Antibody Fv mutations at an interface with the ATP synthase epsilon chain

The residue that stands out at this site on the bacterial ATP synthase epsilon chain is a strand glutamate touched by both chains of the starting antibody. The light chain hydrogen-bonds to its side chain while the heavy chain pairs with its backbone. Everything said here about structures and binding comes from computational prediction rather than measurement.

Target: MSTDSPSHMNLKLLLPTEVLLEQPVTKIIAEAENGEFCLLPRHIDFVAALVPGILSFITEDGEERFAAIDRGILVKCGPDVSISAFQGIAGTHIDTLQALIDERFTVMDEHERKARSALARLEASTLRGFLNLEEPHG

Starting Fv: VH: QVQLVQSGAEVKKPGASVKVSCKAFGYNLIQDRVHWVRQAPGQGLEWVGWINFDNGKTNYAQKFQGRVTMTRDTSISTAYMELSRLRSDDTAVYYCARGDGYRRILDIWGQGTMVTVSS VL: DIQMTQSPSSVSASVGDRVTIACRASESISNFVNWYQQRPGKAPQLLIYAASNLQSGVPSRFSGSGSGTDFTLTINSLQPEDFATYYCQQVGKIPSTFGGGTKLEIK

The predicted pose of the binder on its target:
Amino acid sequence: MSTDSPSHMNLKLLLPTEVLLEQPVTKIIAEAENGEFCLLPRHIDFVAALVPGILSFITEDGEERFAAIDRGILVKCGPDVSISAFQGIAGTHIDTLQALIDERFTVMDEHERKARSALARLEASTLRGFLNLEEPHG
Amino acid sequence: QVQLVQSGAEVKKPGASVKVSCKAFGYNLIQDRVHWVRQAPGQGLEWVGWINFDNGKTNYAQKFQGRVTMTRDTSISTAYMELSRLRSDDTAVYYCARGDGYRRILDIWGQGTMVTVSS
Amino acid sequence: DIQMTQSPSSVSASVGDRVTIACRASESISNFVNWYQQRPGKAPQLLIYAASNLQSGVPSRFSGSGSGTDFTLTINSLQPEDFATYYCQQVGKIPSTFGGGTKLEIK
């Protein structure tokens, strides 16, 4: 069998109340706590906790598009990439999205910041649990 | 309330051109595509093409390549479709629709513009 | 271009019936199929996107399923306003294409 690699990924971005994005893409760039990462169709299966930032992707017809997302979880299983986020905005220019991130997703009072920090630690603990389940124990 | 409102019905002779307008109200077209879909009397839906409202890029179905031109005027939130060298089989209702490029859906449609091509 | 074969071309049913409409793609398009309803003299309206997602404001009696090449739209407990023509649309590959339509008529 010759190489039979996927040429695209099926990207889906879910918010609690709606599907913000669902389409074939050839490249995804997203932001985790340890920095930006890039997914291509041949990338191995992957899980990441996302921080507030810009999601960028290349559509199958070559157009670059952006969405602003709050914290969430990204899961790649084969060609399927699912993102579940608390909040997100799409359908506007990247400069406007960056301003909205600063205004809505990262500006908060001390109480709200503490609550989000606790949630982020819980999300990281959840991801660590996934990794531990996959490790062999002798 | 979000609406797309199209120009009125047109009657044209074979060989002529027609230009249909599609104006958005209560709605920001930035980052959207405006799709054009036609429907001949008693027939199904046929995709003509789209224009990206922000940057003006276009994509046309091969059947219409060379005869269709899509443009837009961002200052008045209006898209246009011009079809040239009209034939009798171009008689149809022409719809514009908002193309949400994030979910690839046509979620808001204009009311349609009847274009009749007859001698 | 991807051909979308829609069946049946027409169906007669009564209020309260369950109706299933099928759409088959000539090649795999994952789940990238939309469904539209068109009442006589009106523009189409989106019902379902990405095979199974219900558009906001669409009654829950509408549902969609399928992946790959075979897709269905199901209407549970038909209402008088549901008698219309239904179209599938593939949006997985360029150019986008529509099925031939299914006219749902009152029995």

Antibody residues carry H: or L: for the heavy or light chain and are numbered sequentially along each. Target residues, including that glutamate, Glu22, have no prefix. Each step mutates the parent, the best design so far, which is replaced only when a variant beats it.

1. L:F32L: a much worse predicted binder. In the parent, L:Phe32 of CDR-L1 lies across Asn10, Glu22, Gln23 and Pro24. Leucine is also hydrophobic but probably cannot cover this stretch as a flat ring does. The variant has no reliable bound model to confirm that.

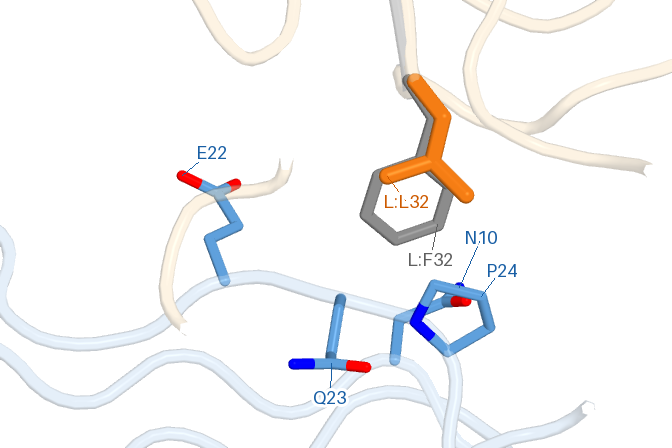
L:F32L laid onto the parent's pose near Asn10, Glu22, Gln23 and Pro24, with the old side chain gray, the new one orange and target residues blue. Dashes in these pictures mark polar contacts in a single prediction; the text goes by what most predictions agree on, which may be fewer bonds.

2. Compared with the parent, H:Y102M/L:F32N shows a loss of predicted affinity. H:Tyr102 of CDR-H3 nestles among Leu21, Phe57, Arg65, Phe66, Ala90 and Gly91, and supplies the backbone pairing with Glu22. Removing two well-seated rings plausibly costs packing, but the variant cannot be placed with confidence, and the two effects are not separated.

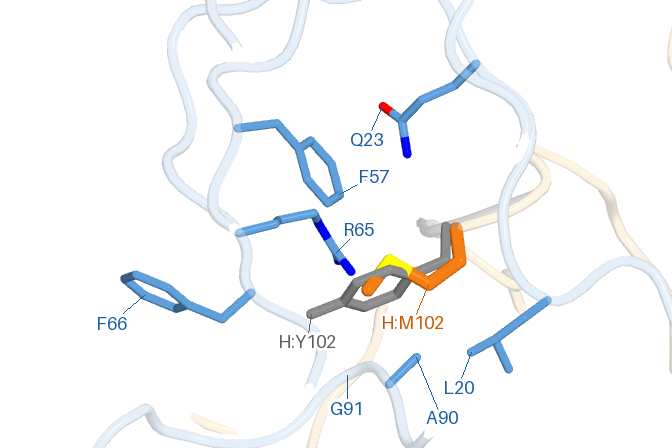
H:Y102M, with target residues including Phe57, Arg65, Phe66 and Ala90.

3. L:N31Q likely makes the Fv a much tighter binder. Both amides hydrogen-bond to Glu22, so the contacts alone do not explain the gain. Glutamine's extra methylene may let it meet the carboxylate with less strain. This variant becomes the parent.

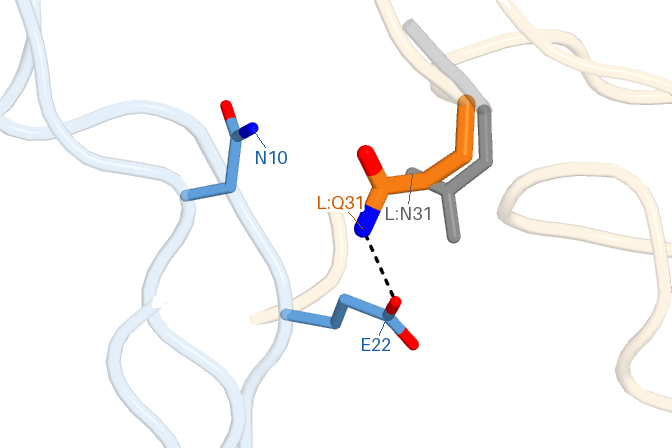
L:N31Q beside Asn10 and Glu22.

4. The H:N52T/L:Q31Y variant is predicted to bind far worse. It replaces two hydrogen-bonding amides, H:Asn52 facing Glu63 and L:Gln31 facing Glu22. Threonine may be too short and tyrosine too bulky to keep those bonds, though no trustworthy pose is available to check either idea.

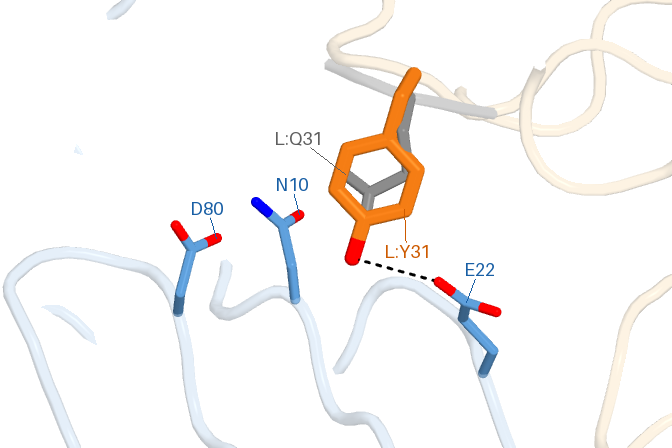
L:Q31Y with Asn10, Glu22 and Asp80.

5. With H:I30T, predicted affinity stays about where it was. H:Ile30 of CDR-H1 only grazes Gly91 and His93, and threonine is similarly distant from Thr92 and His93. Polarity seems to matter little at this rim position, and the parent keeps isoleucine.

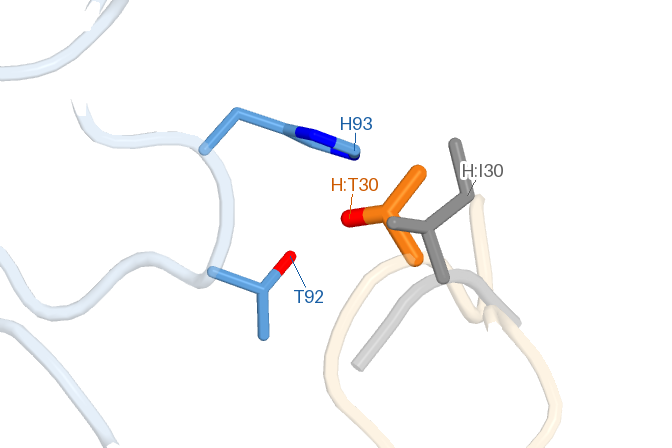
H:I30T near Thr92 and His93.

6. H:R103K/L:G92F: a better predicted binder. L:Gly92 of CDR-L3 hardly reaches the target, whereas phenylalanine rests against His8 and Pro24, both good partners for an aromatic ring. H:Arg103 leans on Leu20 and Leu21, which lysine only brushes. Elsewhere, H:Arg104 gains a salt bridge to Asp61 and L:Ser30 a hydrogen bond to His8, while H:Tyr102 loses its backbone bond to Gln23. The new ring is a tempting explanation, but neither mutation is tested alone. Both are carried forward.

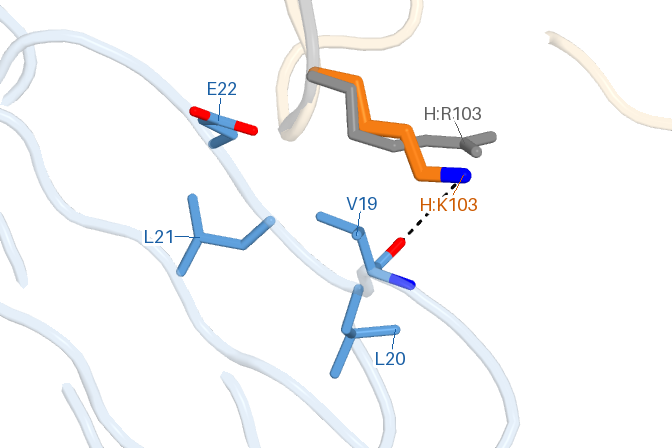
H:R103K alongside Val19, Leu20, Leu21 and Glu22.

7. Relative to the parent, L:S30L shows a large loss of computed affinity. The serine's hydrogen bond to His8 goes, and leucine offers only a glancing contact with Asn10. Heavy-chain contacts shift too, with H:Arg104 trading Asp61 for Glu60. This suggests that a small polar residue here helps seat the whole Fv.

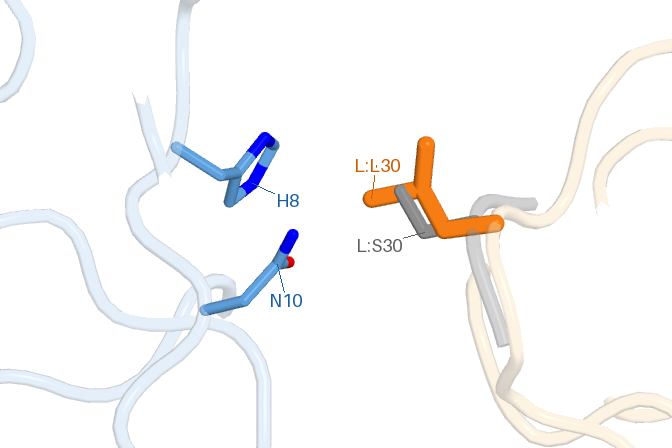
L:S30L next to His8 and Asn10.

8. L:Q31I is expected to make the Fv a looser binder. Isoleucine has no side-chain donor to replace glutamine's bond to Glu22 and scarcely meets that residue. L:Phe32 also loses its packing with Glu22, and L:Ser30 switches from His8 to Asn10. A branched hydrocarbon appears to be a poor neighbor for this carboxylate.

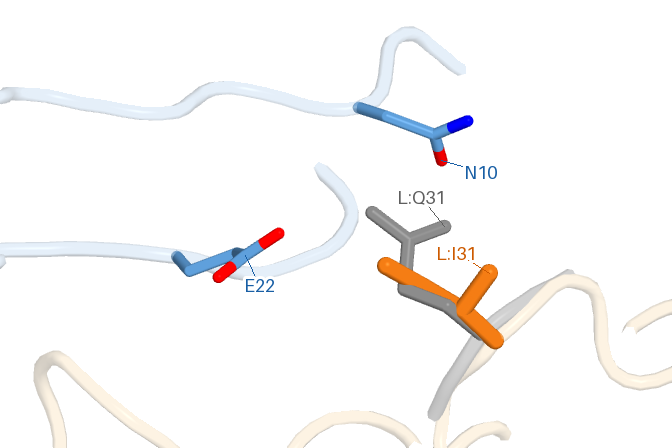
L:Q31I with Asn10 and Glu22.

9. The H:G101Q/L:F92Y variant binds worse in the prediction. H:Gln101 keeps glycine's backbone bond to Gln23 and adds contact with Arg65. L:Tyr92 stays against His8 and hydrogen-bonds to it, but gives up phenylalanine's packing with Pro24, and L:Ser30 loses its own bond to His8. The hydroxyl may draw the ring out of place, although either mutation could be responsible.

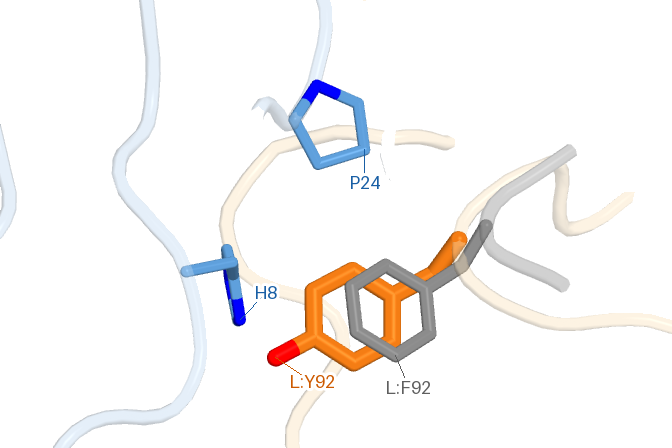
L:F92Y beside His8 and Pro24.

10. With H:Q31S/H:Y102W, modelled affinity is essentially unchanged. H:Gln31 is marginal near Gly91 and Thr92, and serine remains on the fringe. Tryptophan keeps the Glu22 backbone pairing and sits against Leu21, Phe57, Ala90 and Gly91, without tyrosine's hydrogen bonds to the backbones of Phe66 and Gly91. The pocket apparently tolerates another aromatic. Neither mutation is kept.

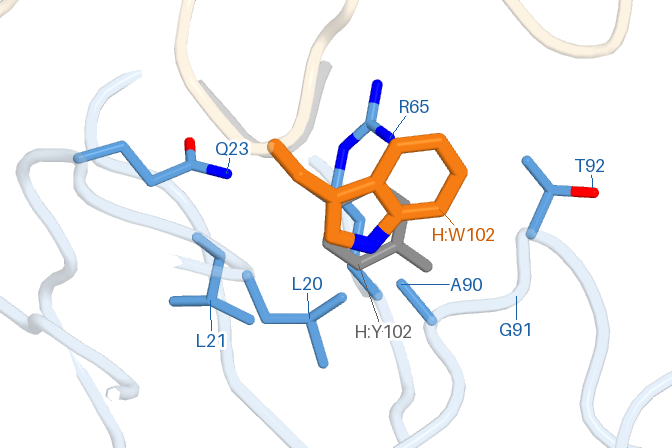
H:Y102W among target residues including Leu21, Arg65, Ala90 and Gly91.

11. L:N53H/L:F92N: a much worse binder by prediction. Histidine preserves the bond from L:Asn53 to Glu22 and adds contact with Val19. L:Asn92, however, only skims His8 and Pro24, and L:Ser30 again leaves His8 for Asn10. Loss of the phenyl ring looks the likelier cause, though the pair does not isolate it.

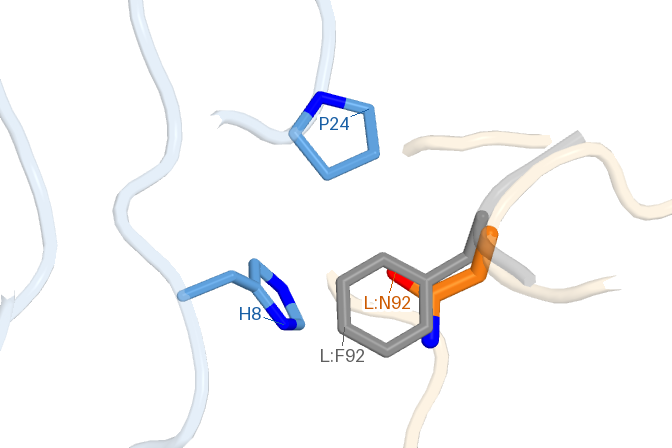
L:F92N near His8 and Pro24, with the parent laid onto the variant's pose.

12. Against the parent, H:R33S/L:N53P shows a drop in predicted affinity. H:Arg33 forms salt bridges with Asp61 and Glu63, and L:Asn53 bonds to Glu22, while neither replacement holds a lasting contact. Serine removes a positive charge close to Arg65, and H:Trp50 and H:Lys57 pick up contacts with Glu63, but these changes seemingly fail to cover the losses.

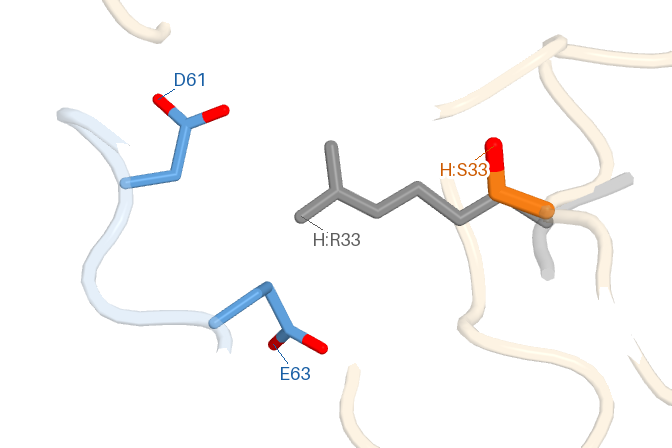
H:R33S facing Asp61 and Glu63.

13. H:G101Q/H:Y102F is predicted to make the Fv a tighter binder. H:Gln101 retains the backbone bond to Gln23 and hydrogen-bonds to Arg65, which glycine did not. H:Phe102 sheds tyrosine's bonds to Phe66 and Gly91 but fits against Leu21, Arg65, Ala90 and Gly91, still paired with Glu22. H:Gln31 gains a bond to the Thr92 backbone, and H:Lys57 a salt bridge to Glu63. Since H:G101Q also appears in the losing pair of step 9, its company evidently matters. Both mutations enter the parent.

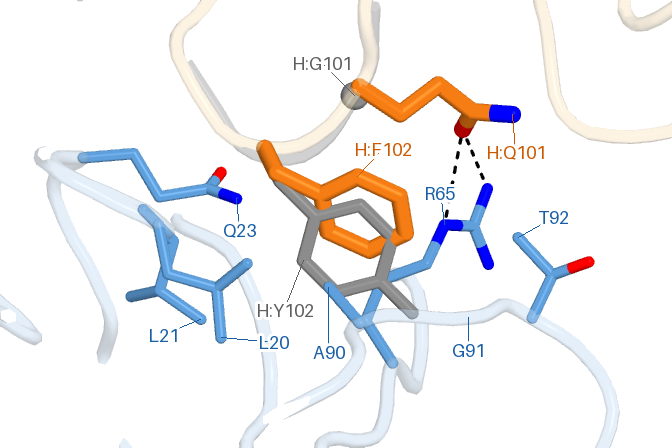
H:G101Q/H:Y102F, with target residues including Leu21, Gln23, Arg65 and Ala90.

14. The H:R104N/L:Y49E variant is computed to bind worse. H:Arg104 stretches along Gln23 and Pro24, hydrogen-bonding to the former and forming a salt bridge with Asp61. The short, neutral asparagine keeps almost none of this. L:Tyr49, in the framework, has only a faint contact with Val19, and glutamate has no stable one. The arginine is probably the greater loss, though the added negative charge may contribute.

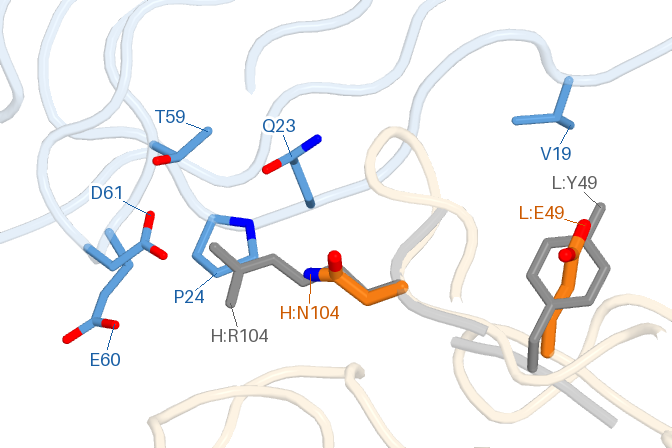
H:R104N/L:Y49E, with target residues including Val19, Gln23, Pro24 and Asp61.

15. With H:D54K/L:F92L, predicted affinity falls. H:Asp54 is barely within reach of Thr92 and His93, while lysine settles against His93. Leucine still meets His8 and Pro24. Elsewhere, H:Phe102 and H:Lys103 gain contacts as H:Gln31 and L:Ile94 lose theirs with Gly91 and Asp61, respectively. These exchanges do not clearly explain the result.

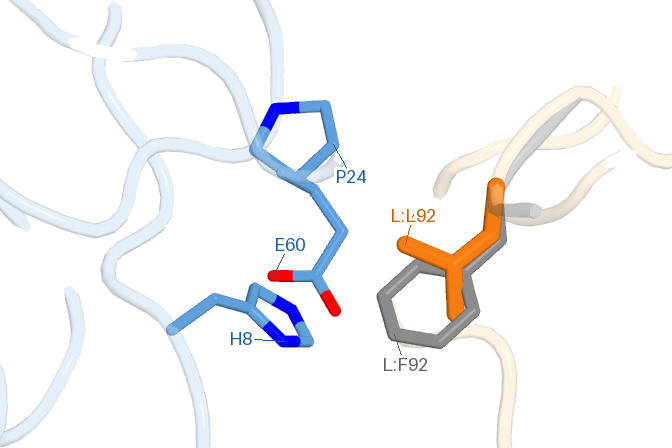
L:F92L near His8, Pro24 and Glu60.

The best design overall comes from step 13. It carries H:G101Q/H:Y102F/H:R103K/L:N31Q/L:G92F and is predicted to bind far better than the starting Fv.

Final Fv: VH: QVQLVQSGAEVKKPGASVKVSCKAFGYNLIQDRVHWVRQAPGQGLEWVGWINFDNGKTNYAQKFQGRVTMTRDTSISTAYMELSRLRSDDTAVYYCARGDQFKRILDIWGQGTMVTVSS VL: DIQMTQSPSSVSASVGDRVTIACRASESISQFVNWYQQRPGKAPQLLIYAASNLQSGVPSRFSGSGSGTDFTLTINSLQPEDFATYYCQQVFKIPSTFGGGTKLEIK

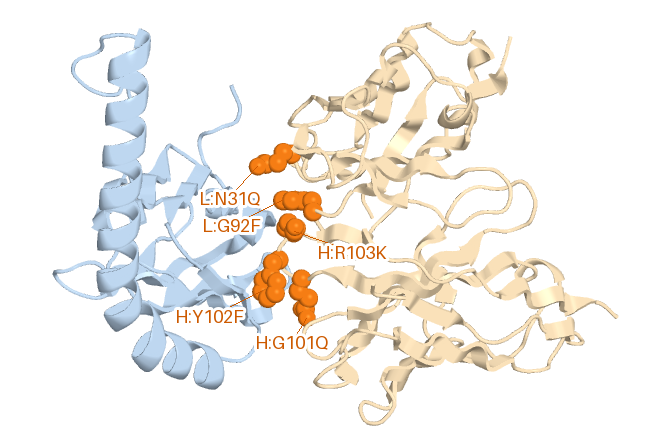
The whole final complex, with the target pale blue, the Fv pale orange and side chains that differ from the start as orange spheres.

For this target, the predictions favor polar partners around Glu22, with aromatic rings nearby. On the light chain, that means L:Gln31, clearly preferred to asparagine or isoleucine, joining L:Asn53 at the carboxylate. L:Phe32 covers Asn10 and the stretch from Glu22 to Pro24, and the small L:Ser30 bonds to His8. L:Phe92 over His8 and Pro24 is favored too, though only paired mutations support it.

On the heavy chain, where the evidence for the main contacts also comes from pairs, the predictions favor an aromatic such as H:Phe102 between Leu21 and Ala90, with no need for a hydroxyl. H:Gln101 reaches Arg65, while H:Arg33 and H:Arg104 supply positive charge to the acidic patch around Asp61 and Glu63. The changes to avoid, going by the models, are aliphatic replacements for L:Ser30, L:Gln31 or L:Phe32 and, less certainly, replacing L:Phe92 or trading either of those arginines for a short neutral residue.